The target is a DUF2470 domain-containing protein from Gammaproteobacteria, possibly a single domain of it: MAISQEHLAGIISHMNDDHEDALVLYAHAFVDRKDVTSAKLVDLDRDTITLELADGERLIVPVTAPIETAGDAHKVLVAMVKQGREKLAS

The starting antibody Fv, numbered sequentially along each chain, is: VH: QVQLQQSGAELARPGASVKLSCKATGYDLTKYILQWVKQRPGQGMEWIGAIDAGFEVIRYTQKFKGKATLTADKSSSTAFMQLRSLASEDSAVYYCARLSYINGKSALDYWGQGTTLTVSS VL: QAVVTQESALTTSPGETVTLTCRSSTGAVTEANKANWVQEKPDHLFTGLIGGTSFRLPGVPARFSGSLIGDKAALTITGAQTEDEAIYFCALRYGPHLVFGGGTKLTVL

All structures and outcomes described here are predictions from a structural model, plausible but untested by experiment.

The first mutant carries heavy-chain D52E/F55L in CDR-H2. Asp52 hydrogen-bonds to target His19, and Phe55 rests against target Met15, His19, Leu77, Val78 and Val81. The pair is predicted to be strongly deleterious. No reliable binding pose emerges, but a longer acid may misplace the hydrogen bond, and leucine may underfill the largely hydrophobic patch.

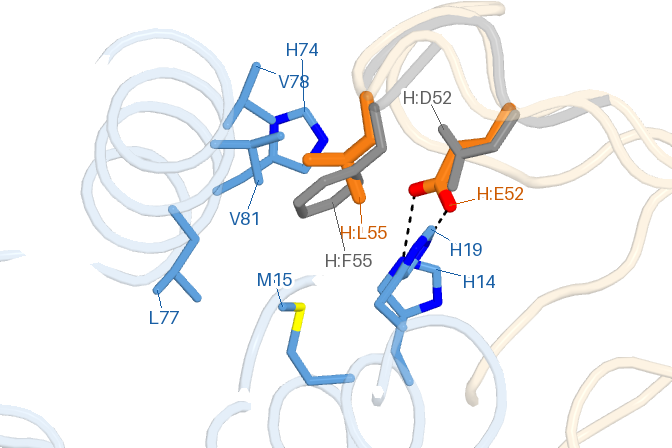
Heavy-chain D52E/F55L near target Met15, His19 and Val78, with old side chains gray, new ones orange and target residues blue. Throughout, dashed lines are the polar contacts of just the one model drawn; the text goes by what most predictions agree on, which may be fewer bonds.

The second mutant combines heavy-chain G54V/R59L with light-chain P96V. Gly54 and Pro96 only graze target Val78 and Asp17, respectively, while Arg59 hydrogen-bonds to the backbone of target Asp18. Predicted affinity decreases sharply. The model cannot place this mutant with confidence; leucine cannot donate arginine's hydrogen bond, and replacing glycine or proline may reshape the loops.

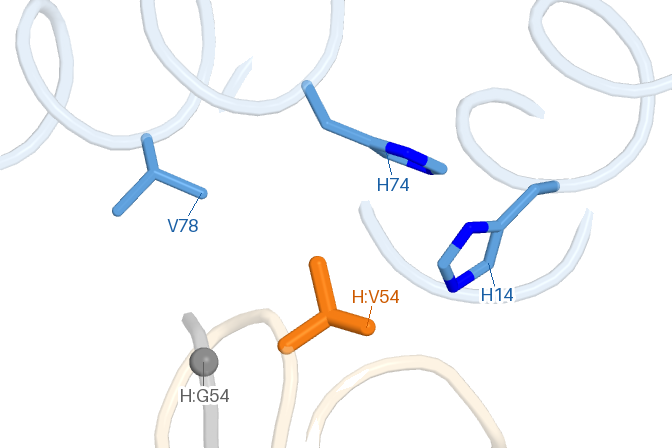
Heavy-chain G54V beside target His14, His74 and Val78.

Heavy-chain F55R/R59K replaces both the ring on the target's hydrophobic patch and the donor to its Asp18 backbone. A large loss of affinity is predicted. The pose is again uncertain, though a charge among methionine and valine side chains is probably costly.

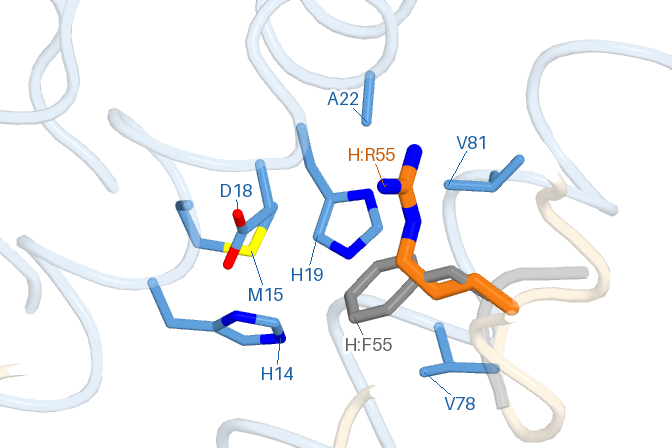
Heavy-chain F55R, overlaid on the earlier pose, near target Met15, His19, Val78 and Val81.

Heavy-chain F55L/Y101R alters the same ring along with CDR-H3 Tyr101, which lies along target Gly10, Ser13, His14 and Asp17 and hydrogen-bonds to Asp17 and Asp18. This combination is predicted to be highly deleterious. It yields no dependable pose, and although arginine could complement the aspartates, losing two aromatic surfaces may matter more.

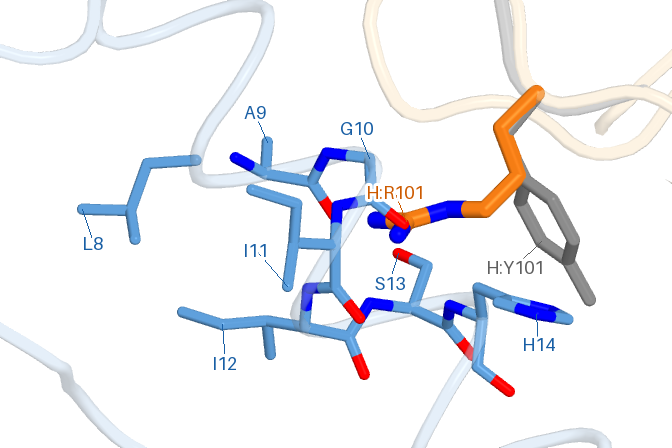
Heavy-chain Y101R, overlaid on the earlier pose, near target Gly10, Ser13 and His14.

The next mutant joins heavy-chain K31R/N103G to light-chain K34H. Lys31 in CDR-H1 leans on target His74, Asn103 brushes target Glu6, and Lys34 in CDR-L1 forms a salt bridge with target Asp17. Predicted affinity increases, making this the best design so far. Arg31 and Gly103 keep their predecessors' contacts, while His34 only skims Asp17. With a salt bridge lost, the contacts do not explain the gain.

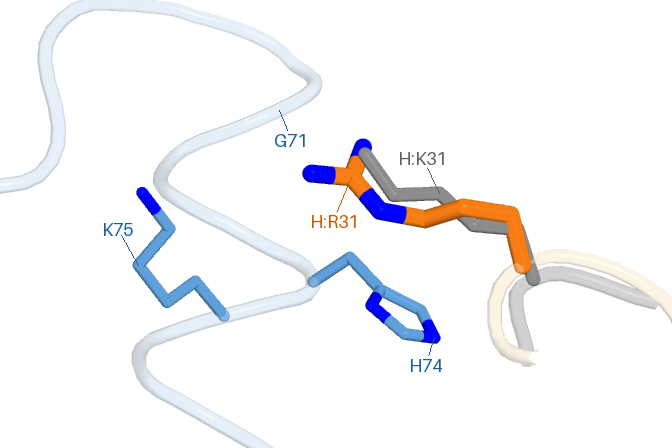
Heavy-chain K31R beside target Gly71, His74 and Lys75.

On this new background, heavy-chain Y101F is combined with light-chain R93T/P96D in CDR-L3. Tyr101 hydrogen-bonds to target Asp17 and Asp18, Arg93 forms a salt bridge with Asp18, and Pro96 lightly touches both. Predicted affinity falls steeply. No trustworthy pose is found, plausibly because the aspartates lose polar partners and gain a like-charged neighbor.

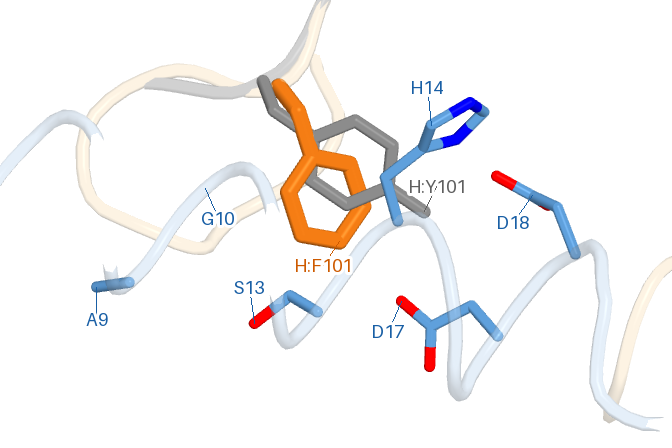
Heavy-chain Y101F, overlaid on the earlier pose, near target His14, Asp17 and Asp18.

Heavy-chain D52T changes only the aspartate that contacts and hydrogen-bonds to His19, in a target loop. The mutation is predicted to be strongly deleterious. Thr52 still touches the histidine but loses the hydrogen bond, suggesting that a well-placed carboxylate matters more here than contact alone.

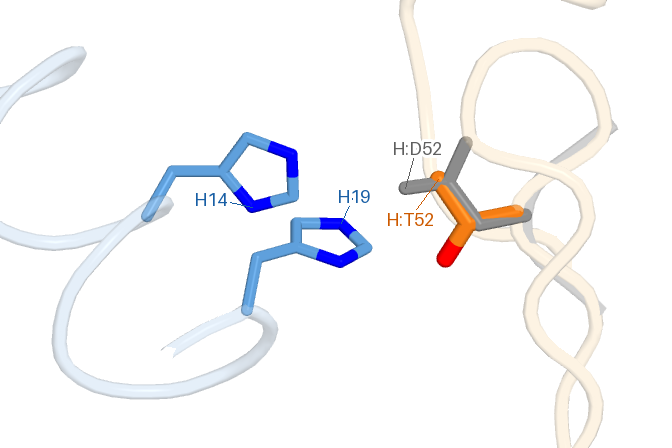
Heavy-chain D52T beside target His14 and His19.

Heavy-chain G104R adds a side chain to a CDR-H3 residue whose backbone hydrogen-bonds to target Ser13. It is predicted to be beneficial and is carried forward into the best design so far. Arg104 keeps that bond and also lies against target Ala9, probably covering more of the helix. Its positive charge may also suit this acidic face.

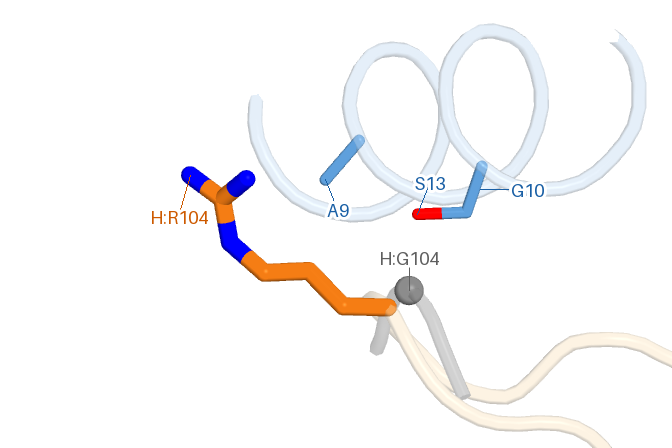
Heavy-chain G104R beside target Ala9, Gly10 and Ser13.

Heavy-chain Y101F, now alone, removes the hydroxyl that bonds to target Asp17 and Asp18 from a ring resting on Ser13 and His14. Predicted affinity decreases markedly. The ring keeps its contacts, but its hydrogen bonds vanish, as does the one from heavy-chain Arg104 to Ser13. Light-chain His34 gains a bond to Asp17 without making up the loss, so the hydroxyl appears to be an anchor.

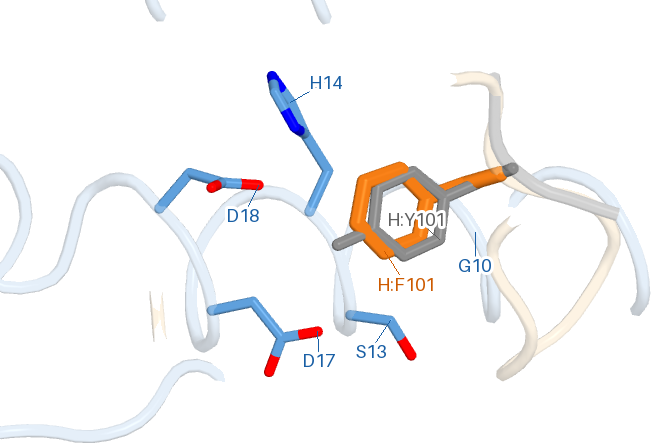
Heavy-chain Y101F beside target Ser13, His14, Asp17 and Asp18.

In heavy-chain F55Y/R59I/G103L, the residues replaced are the ring on the hydrophobic patch, the donor to the target's Asp18 backbone, and a glycine that skirts target Glu6, Ala9 and Gly10. The prediction is a severe loss of affinity. Without a reliable pose, a buried hydroxyl, a missing hydrogen bond and crowding against the helix all remain possible causes.

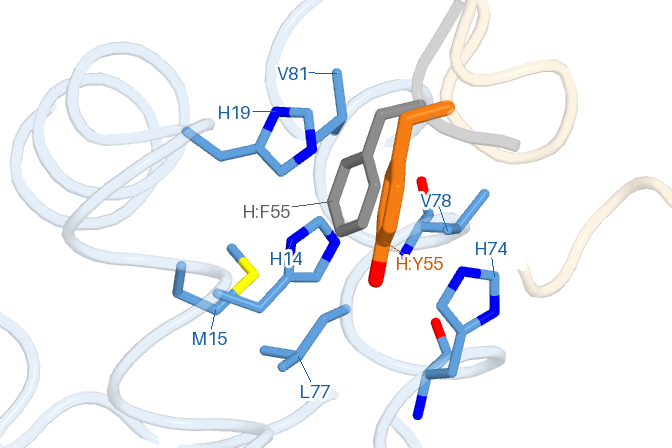
Heavy-chain F55Y, overlaid on the earlier pose, near target Met15, Leu77, Val78 and Val81.

Heavy-chain R31L/V57I/I102L changes residues that contact target His74, contact His19 and graze Glu6, respectively. Together the mutations are predicted to be highly deleterious. Leu31 and Ile57 retain their histidine contacts, and Leu102 drifts from the target. Such small differences do not account for so large a drop.

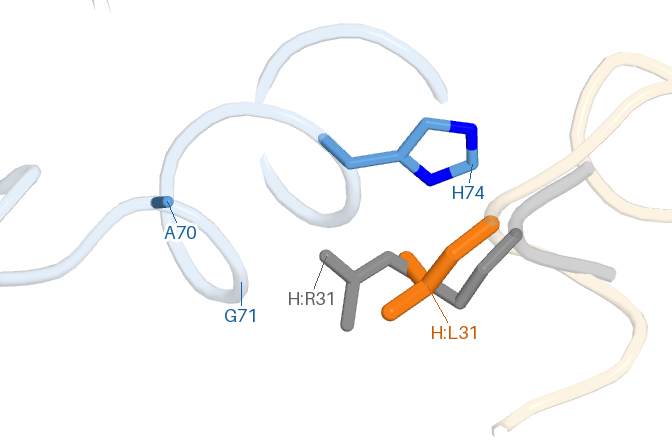
Heavy-chain R31L beside target Ala70, Gly71 and His74.

Heavy-chain R31Y substitutes an aromatic ring for the arginine lying against target His74. The change is predicted to be neutral and is not retained. Tyr31 touches Gly71 and His74 and hydrogen-bonds to the Gly71 backbone, while heavy-chain Tyr101 gains contact with target Asp17. These additions may merely offset whatever the arginine contributed.

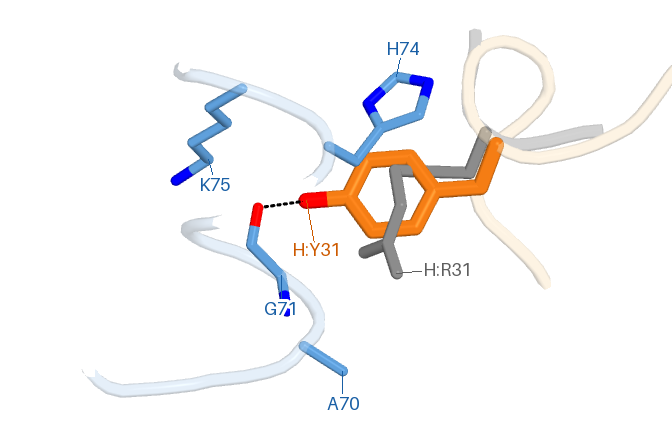
Heavy-chain R31Y beside target Gly71, His74 and Lys75.

Heavy-chain Y101E puts an acid in place of the tyrosine that bonds to target Asp17 and Asp18. Predicted affinity drops substantially. Glu101 touches target His14 and hydrogen-bonds to its backbone, but sits close to both aspartates, which probably repel it. As with phenylalanine, heavy-chain Arg104 loses its bond to Ser13 and light-chain His34 gains one to Asp17.

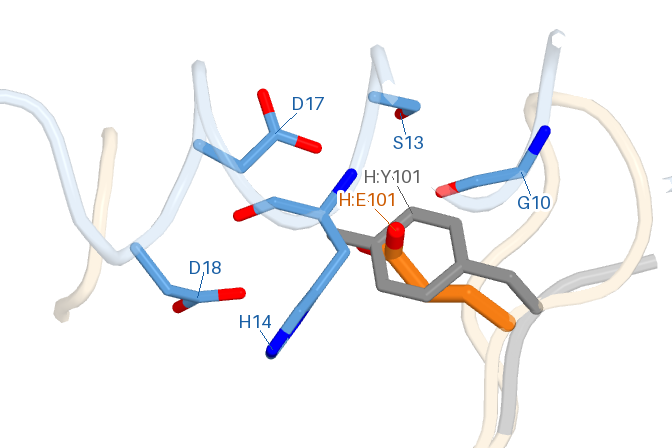
Heavy-chain Y101E beside target His14, Asp17 and Asp18.

Heavy-chain T30H/R31T/I33E remodels CDR-H1, where the Thr30 backbone hydrogen-bonds to target His74, Arg31 leans on that histidine, and Ile33 contacts target His14 and Asp18. This mutant is predicted to be strongly deleterious. Thr31 keeps its contact, but His30 only brushes His74, and Glu33 brings a like charge near Asp18. Heavy-chain Tyr101 and Arg104 lose their bonds to Asp18 and Ser13. Repulsion may contribute, and new interactions, including heavy-chain Asp52 with target His14 and heavy-chain Glu56 with target Arg85, do not compensate.

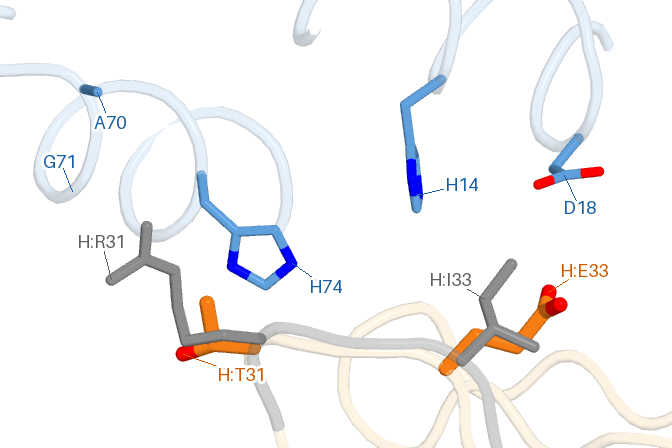
Heavy-chain R31T/I33E near target His14, Asp18 and His74.

Heavy-chain A107V is paired with light-chain R93K. Ala107 has no persistent contact with the target, whereas Arg93 forms a salt bridge with target Asp18. Predicted affinity increases, and both mutations are kept. Lys93 bridges Asp17 as well as Asp18, and light-chain His34 gains a hydrogen bond to Asp17. Fuller pairing of the aspartates is a likely reason, although Val107, still away from the target, could help by supporting CDR-H3.

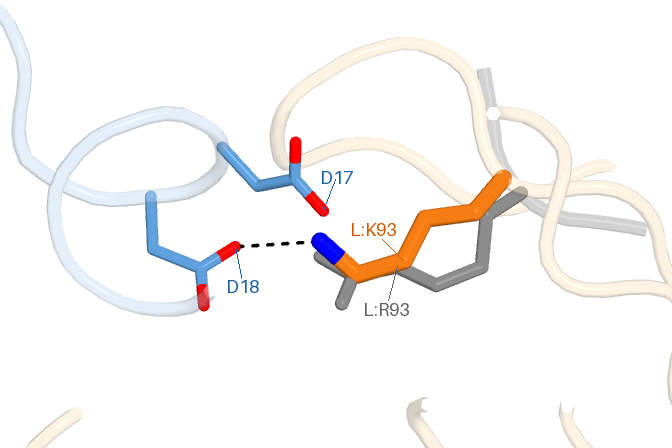
Light-chain R93K beside target Asp17 and Asp18.

This mutant is the best overall, with a confidently modelled interface and a predicted affinity far above the starting design's. It carries heavy-chain K31R/N103G/G104R/A107V and light-chain K34H/R93K: VH: QVQLQQSGAELARPGASVKLSCKATGYDLTRYILQWVKQRPGQGMEWIGAIDAGFEVIRYTQKFKGKATLTADKSSSTAFMQLRSLASEDSAVYYCARLSYIGRKSVLDYWGQGTTLTVSS VL: QAVVTQESALTTSPGETVTLTCRSSTGAVTEANHANWVQEKPDHLFTGLIGGTSFRLPGVPARFSGSLIGDKAALTITGAQTEDEAIYFCALKYGPHLVFGGGTKLTVL

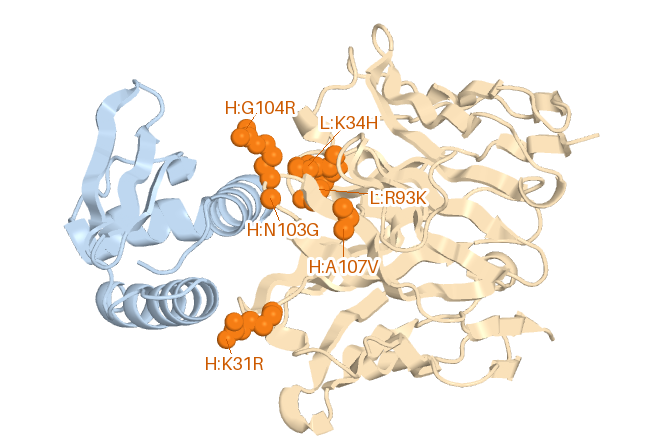
The final complex, with the target pale blue, the binder pale orange and side chains that differ from the start as orange spheres.

The predictions favor a binder that surrounds target Asp17 and Asp18 with hydrogen-bond donors and positive charge. Heavy-chain Tyr101 is central, with its ring on the helix and its hydroxyl reaching both acids, supported by light-chain Lys93 and His34 and by heavy-chain Arg59 at the Asp18 backbone. Target His19 favors the aspartate at heavy-chain position 52. The patch formed by target Met15, Leu77, Val78 and Val81 appears to suit heavy-chain Phe55, although this residue, like Arg59, is never changed alone. At the edges, heavy-chain position 104 favors arginine over glycine, and position 31 accepts either arginine or tyrosine against target His74.

The changes to avoid are those that place acids near the target's aspartates, remove the hydrogen bonds of heavy-chain Asp52 or Tyr101 or, less certainly, disturb the ring on the hydrophobic patch. Extra contacts elsewhere are not predicted to make up for losing these anchors.